# Substitutions in an antibody Fv against a STAS domain-containing protein

The starting design is an antibody Fv modelled against a STAS domain-containing protein from Micrococcaceae, where it straddles a long loop and the neighbouring helices. Every structure and binding outcome described here is computed, and none comes from measurement.

Target: MHEKLKVLVRLDLDGGEAEVAAHGHVTEQSVQALYVVMKRANHLREGLRLVVDVSHARVERAALEQLQACSESRHLPASIDPLQSDCQLRVLAPAAAPVKKSLRLAA

Starting design: VH: QVQLVQSGAEVKKPGSSVKVSCKASGYRSMSYATSWVRQAPGQGLEYLGYIGPLFRETNYNEKFKGRVTITADKSTSTAYMELSSLRSEDTAVYYCARAGNRGSSNGGFAVWGQGTMVTVSS VL: DVVMTQSPLSLPVTLGQPASISCRSSQSVVLDFFDTEVNWFQQRPGQSPRRLIYKVSNRASGVPDRFSGSGSGTDFTLKISRVEAEDVGVYYCMQAYGASLTFGQGTKLEIK

Here is the predicted structure of the unmutated complex.
């Protein structure tokens, strides 16, 4: 049984933010649907700050890397937004505590 | 205040290739996709393709797929468009363009290079 | 696959009169009217193209307010309320749909 990607959008127009929360399995394939939702949200208002919250989802490493790259570049993938509108994006990732013994052994 | 500065005019023989450069300067000069557009003499604008900033993802107009290669070098803030197997019909001014920064320059092809004339003749 | 069709292709206008240029897309953006990505460009003789309008109706920085854009669905329009001599040139619409970008054929604006 696979988990479908579920997306909830919450708008805070007074604060100039939109939250896009994902649940289920975020893969390289399913993240494309998430990008479409993010593009739509980004279109609602110029200068809107997007928070994509995947902290409660199962996120493939490649999909998380894509989301974080978009946050750094301030653009959605050109395949989704070829006109490259500015996109202020912050990613809330799943908690991943470093293995404390591994960090100390590497030090 | 991004500027796009392109390489100089070129004269090429049929069957050869040409590589046009587009150097971006200014704030966040390589944070955006670089697109390429050409214009044959007396003709309209024709989209060639782009290279994206994230994974160097490319997309090419199907008309040119197989002959066009678009690349970028972050260390020099320069994008390149190479067109191979040149024909006389490829004689055109070649432009690079990209989205503007945030604000009133947001999105689209807000910034254009000065153009590079490529002449293909025997 | 999207084709942008401009009308007219040649537009002689008397100085001081209004001008209107139409652009029609062969496909509507089916999924998302929020995702309207029609831009308008001006190319004066001997110059690089210059963006006039982005996202259908937003005037780009430094563009005089006599230029305006409108439209929805498949039909888009660029208007110049009072044509000036410096407006001579070719005007292009452009649409993004998916990963594809397509220009219209251009409309050559001339002063009669």

Numbering is sequential along each chain and follows no antibody scheme. Light-chain Glu37, Met94, Ala96 and Leu101 surround target Leu83, while light-chain Asp32 and Glu37 form salt bridges with target Arg40 and Lys39, respectively. The heavy chain follows the target loop from Arg74 to Asp86, often through backbone hydrogen bonds, and rests its Leu54 and Phe55 on an adjacent helix. This design is the first baseline, and a mutant replaces the baseline only by improving on it.

## 1. Heavy-chain Arg28→Asn / light-chain Leu101→Glu

Heavy-chain Arg28 has no consistent partner, whereas light-chain Leu101, in CDR-L3, lies against target Pro82 and Leu83. Predicted binding is much weaker, and the mutant cannot be placed reliably on the target. A carboxylate beside these nonpolar residues is a plausible cause, although the substitutions are not tested separately.

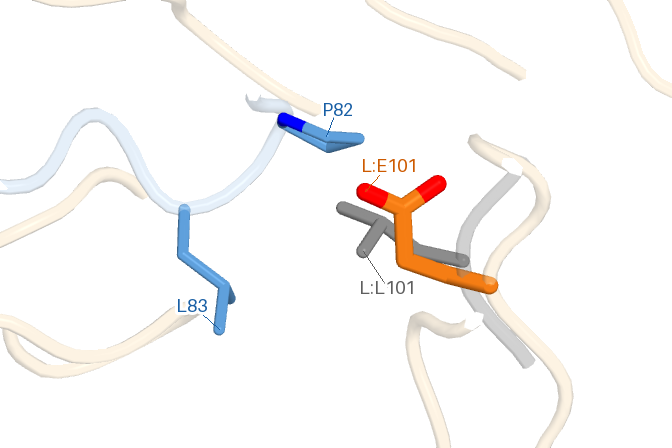
Light-chain Leu101→Glu beside target Pro82 and Leu83, with the old side chain gray, the new one orange and target residues blue. Throughout, dashed lines are the polar contacts of just the one model drawn; the text follows the consensus of the predictions, so the two can differ.

## 2. Heavy-chain Phe55→Thr / Arg102→Ser

Phe55, in CDR-H2, contacts target Gln66. Arg102, in CDR-H3, forms a salt bridge with target Asp86 but also approaches the like-charged Arg74. Predicted affinity decreases sharply, leaving the binding geometry uncertain. The smaller side chains may sacrifice both aromatic packing and the ion pair.

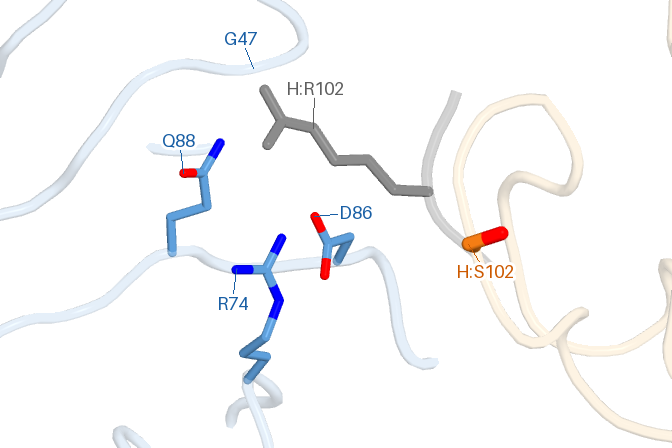
Heavy-chain Arg102→Ser, superimposed on the baseline pose, with target Gly47, Arg74, Asp86 and Gln88.

## 3. Heavy-chain Arg102→Tyr / Gly108→Tyr

Both positions lie in CDR-H3, where Arg102 pairs with target Asp86 and Gly108 makes a backbone-to-backbone hydrogen bond with target Leu83. The combination is computed to be highly unfavorable, and no dependable complex emerges. Tyrosine cannot preserve the salt bridge, and a ring at position 108 may obstruct the close approach of the backbones.

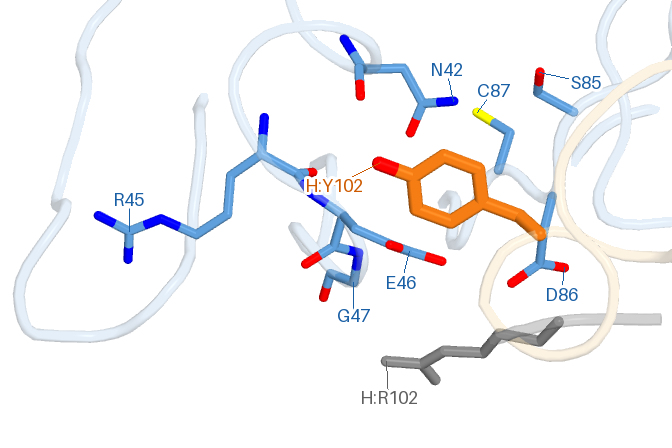
Heavy-chain Arg102→Tyr, overlaid on the baseline pose, with target residues including Arg45, Glu46 and Asp86.

## 4. Light-chain Glu37→Leu

Glu37, in CDR-L1, pairs with target Lys39, touches Leu83 and sits near the like-charged Asp81. With leucine, predicted binding is far weaker and the new contacts are unresolved. Any relief of repulsion from Asp81 appears too small to offset the loss of glutamate's polar character.

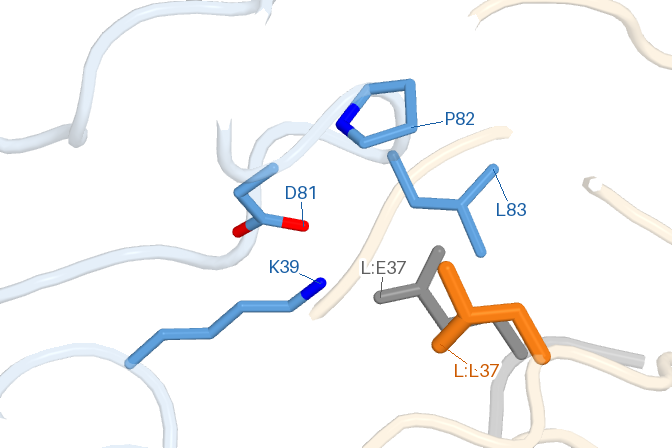
Light-chain Glu37→Leu with target Lys39, Asp81, Pro82 and Leu83.

## 5. Heavy-chain Gly107→Arg / light-chain Leu31→Ile

Heavy-chain Gly107 grazes target Leu83, Gln84 and Ser85, while light-chain Leu31 makes no persistent contact. Predicted affinity decreases, and the mutant's orientation is uncertain. Arginine's length or charge may be hard to accommodate beside the target loop, though the isoleucine could also contribute.

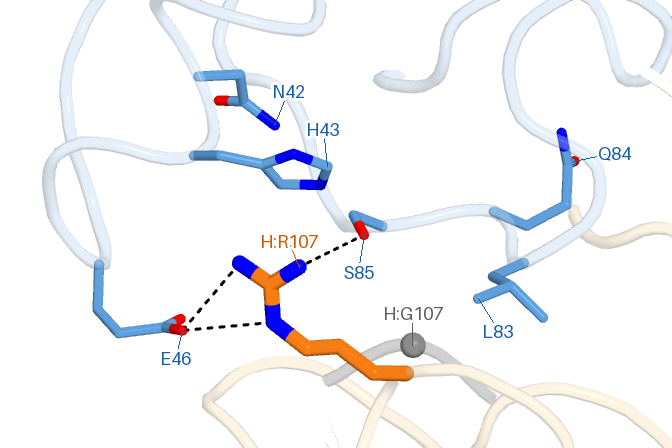
Heavy-chain Gly107→Arg with target Asn42, His43, Glu46 and Leu83 to Ser85.

## 6. Heavy-chain Gly108→Tyr / light-chain Glu37→Arg

Heavy-chain Gly108 bonds to the backbone of target Leu83, and light-chain Glu37 pairs with target Lys39. Replacing both is computed to be strongly unfavorable, with no trustworthy pose. Arginine might repel Lys39, and tyrosine might crowd the target backbone.

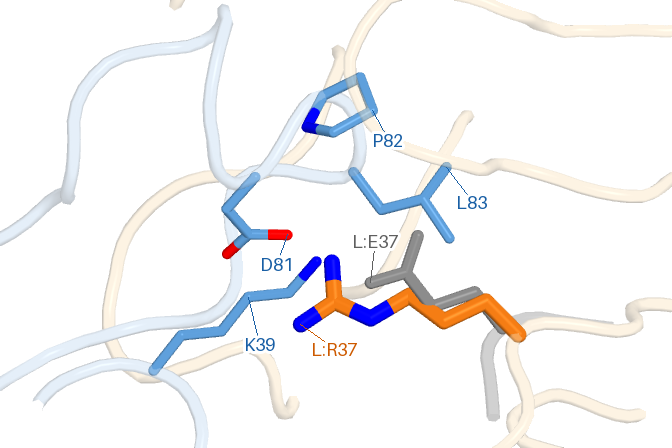
Light-chain Glu37→Arg, superimposed on the baseline pose, with target Lys39, Asp81, Pro82 and Leu83.

## 7. Heavy-chain Asn106→Thr / light-chain Glu37→Tyr

Heavy-chain Asn106 hydrogen-bonds to the backbone of target Asp86, while light-chain Glu37 contacts target Lys39 and Leu83. Predicted binding becomes much weaker, and the interface is poorly defined. Threonine may not reproduce the amide's bond, and tyrosine puts neutral bulk in place of a charge.

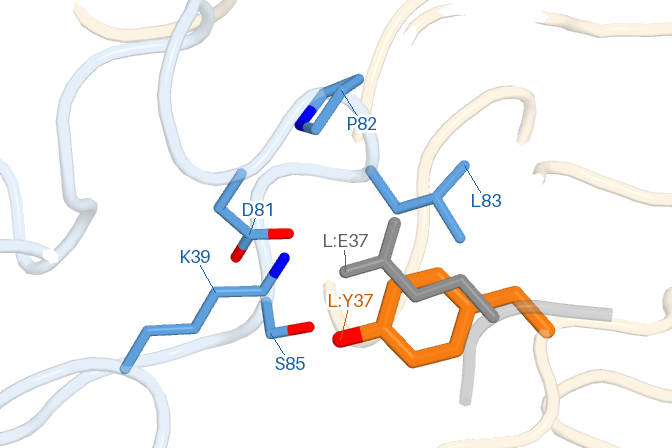
Light-chain Glu37→Tyr with target Lys39, Asp81, Pro82, Leu83 and Ser85.

## 8. Heavy-chain Tyr32→Ala / light-chain Glu37→Trp

Heavy-chain Tyr32, in CDR-H1, rests against target His75, and light-chain Glu37 holds its salt bridge to target Lys39. Predicted affinity decreases greatly, again without a reliable placement. Alanine probably gives up the histidine contact, while tryptophan may fit poorly beside target Leu83. The starting design remains the baseline.

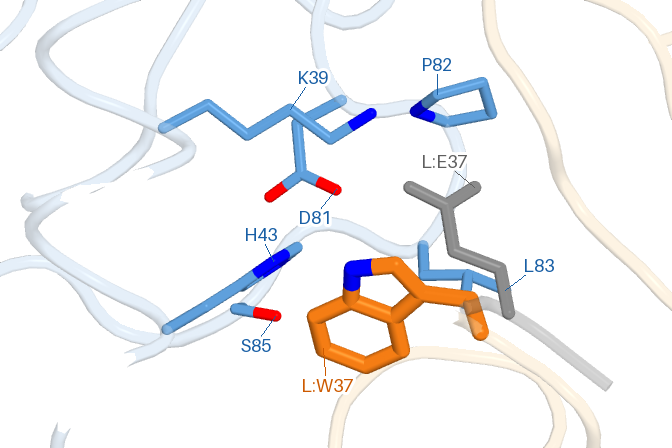
Light-chain Glu37→Trp with target residues including Lys39, His43, Asp81 and Leu83.

## 9. Heavy-chain Gly52→Asp

Gly52, in CDR-H2, has no stable contact with the target. Predicted binding is much stronger with aspartate, and this mutant becomes the baseline.

Asp52 lies against target Ala78 and hydrogen-bonds to its backbone. Heavy-chain Glu57 moves from Ala78 to bond with the backbone and side chain of target Ser79, and heavy-chain Phe55 takes over from Leu54 in contacting target Cys70. The short carboxylate probably fills an unused site, letting the two acidic residues engage consecutive positions of the target loop.

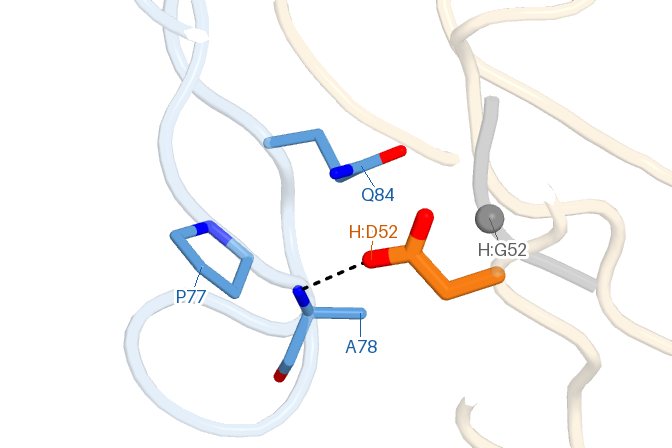
Heavy-chain Gly52→Asp with target Pro77, Ala78 and Gln84.

## 10. Light-chain Asp32→Val / Asp35→Tyr

In CDR-L1, Asp32 forms a salt bridge with target Arg40, and Asp35 only brushes target Lys39. Predicted affinity increases, so both substitutions join the baseline.

Tyr35 settles against target Lys39 and His43. Val32 has no regular partner, and light-chain Phe34 loses contact with target Leu44. Aromatic packing along the helix may outweigh the lost salt bridge, but neither substitution can be credited alone.

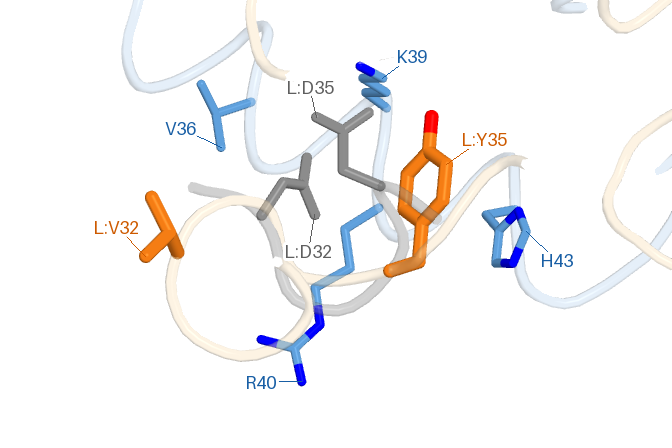
Light-chain Asp32→Val / Asp35→Tyr with target Val36, Lys39, Arg40 and His43.

## 11. Heavy-chain Glu57→Leu

Glu57 now hydrogen-bonds to both the backbone and side chain of target Ser79. The substitution is computed to be unfavorable, and glutamate is retained. Leucine still touches Ser79, but its side chain cannot form those bonds, suggesting that this site rewards polar pairing over simple contact.

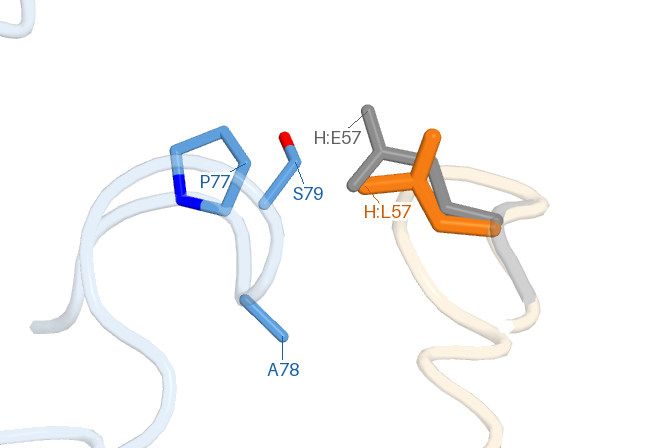
Heavy-chain Glu57→Leu with target Pro77, Ala78 and Ser79.

## 12. Heavy-chain Gly107→Pro / light-chain Leu101→Phe

Heavy-chain Gly107 lightly touches target Leu83 and Ser85, and light-chain Leu101 contacts target Pro82 and Leu83. Predicted binding is essentially unchanged, so the baseline stands.

Pro107 packs more closely against the glycine's neighbours, and Phe101 keeps the leucine's partners. Heavy-chain Asp52 gains a hydrogen bond to target Gln84, but heavy-chain Phe55 leaves target Gln66 and light-chain Met94 leaves target Leu83. These gains and losses may cancel.

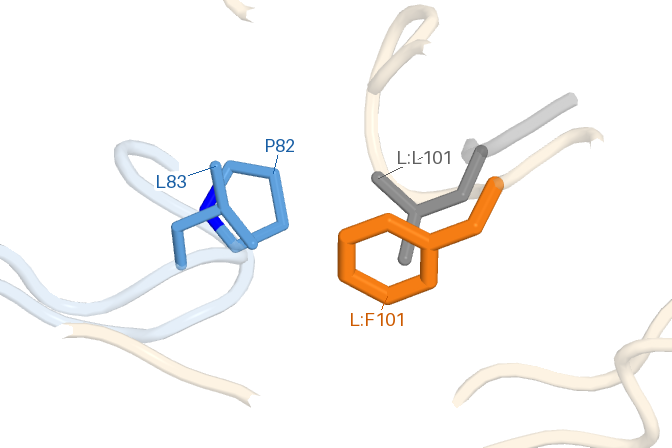
Light-chain Leu101→Phe with target Pro82 and Leu83.

## 13. Light-chain Glu37→Tyr

In the current baseline, Glu37 touches target Leu83 and lies near Asp81, but no longer shows a salt bridge to Lys39. Tyrosine, introduced alone this time, makes predicted binding far weaker and is not kept.

Tyr37 contacts target Lys39 and Leu83, and light-chain Ala96 reaches target Pro82. However, light-chain Tyr35 loses its contact with Lys39, light-chain Tyr54 its hydrogen bond to target Glu46, and heavy-chain Phe55 its contact with target Gln66. The ring may displace its neighbours, since a lost salt bridge cannot by itself explain this result.

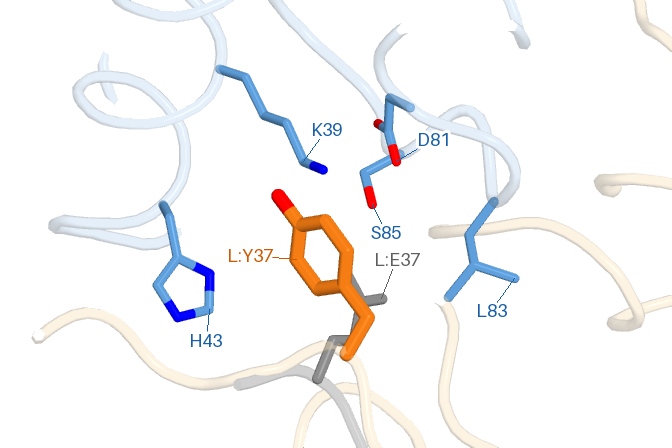
Light-chain Glu37→Tyr with target Lys39, His43, Asp81, Leu83 and Ser85.

## 14. Heavy-chain Ser104→Pro / Asn106→Ser

These CDR-H3 residues make only glancing contacts in the baseline, Ser104 with target Asp86 and Asn106 with target Ser85. Predicted affinity stays about the same, and the pair is not carried forward.

Pro104 skims target Glu46 and Asp86, and Ser106 also brushes Asp86. New hydrogen bonds link heavy-chain Asp52 to target Gln84 and the heavy-chain Gly103 backbone to target Asp86. The contacts do not explain why these bonds bring no benefit.

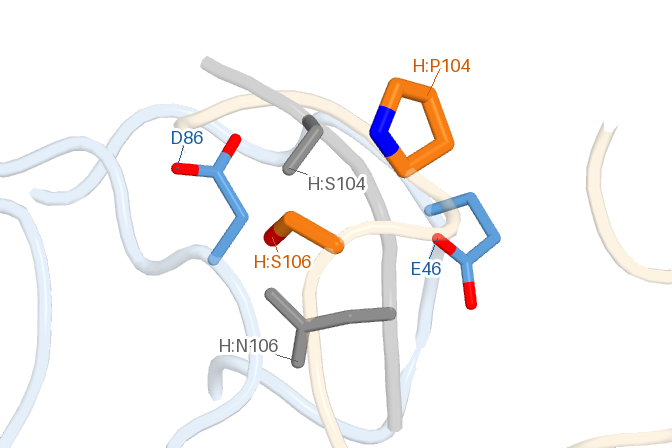
Heavy-chain Ser104→Pro / Asn106→Ser with target Glu46 and Asp86, the baseline overlaid on the mutant's pose.

## The final design and what the predictions favor

The best design is mutant 10, carrying heavy-chain Gly52→Asp and light-chain Asp32→Val / Asp35→Tyr. Its interface is modelled with confidence, and its predicted binding is much stronger than that of the starting design.

Final design: VH: QVQLVQSGAEVKKPGSSVKVSCKASGYRSMSYATSWVRQAPGQGLEYLGYIDPLFRETNYNEKFKGRVTITADKSTSTAYMELSSLRSEDTAVYYCARAGNRGSSNGGFAVWGQGTMVTVSS VL: DVVMTQSPLSLPVTLGQPASISCRSSQSVVLVFFYTEVNWFQQRPGQSPRRLIYKVSNRASGVPDRFSGSGSGTDFTLKISRVEAEDVGVYYCMQAYGASLTFGQGTKLEIK

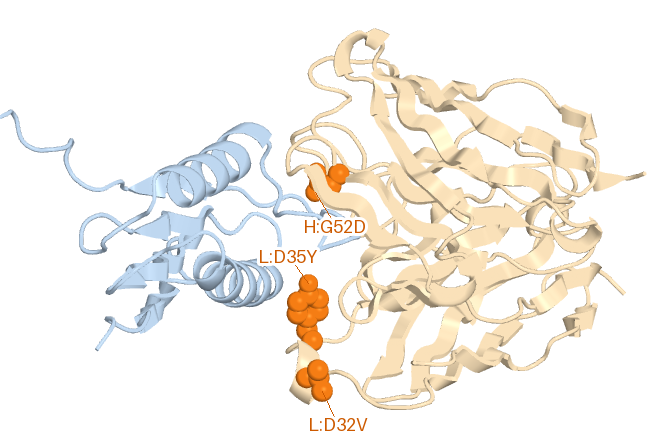
The final complex, with the target pale blue, the binder pale orange and side chains that differ from the start as orange spheres.

The predictions favor a largely nonpolar seat for target Leu83, supplied by light-chain Met94, Ala96 and Leu101 and heavy-chain Phe109. Target Ala78 and Ser79 suit hydrogen-bond acceptors, here heavy-chain Asp52 and Glu57. Aromatic rings cover the flanks: heavy-chain Tyr32 on target His75, heavy-chain Phe55 around target Cys70, and light-chain Phe34 and Tyr35 along the helix bearing target Lys39.

Light-chain position 37 is best left as glutamate, since every mutant with leucine, arginine, tyrosine or tryptophan there has far weaker predicted binding. Paired substitutions suggest, less firmly, avoiding a charge at light-chain 101, arginine at heavy-chain 107, bulk at heavy-chain 108, and loss of heavy-chain Tyr32, Phe55 or Arg102.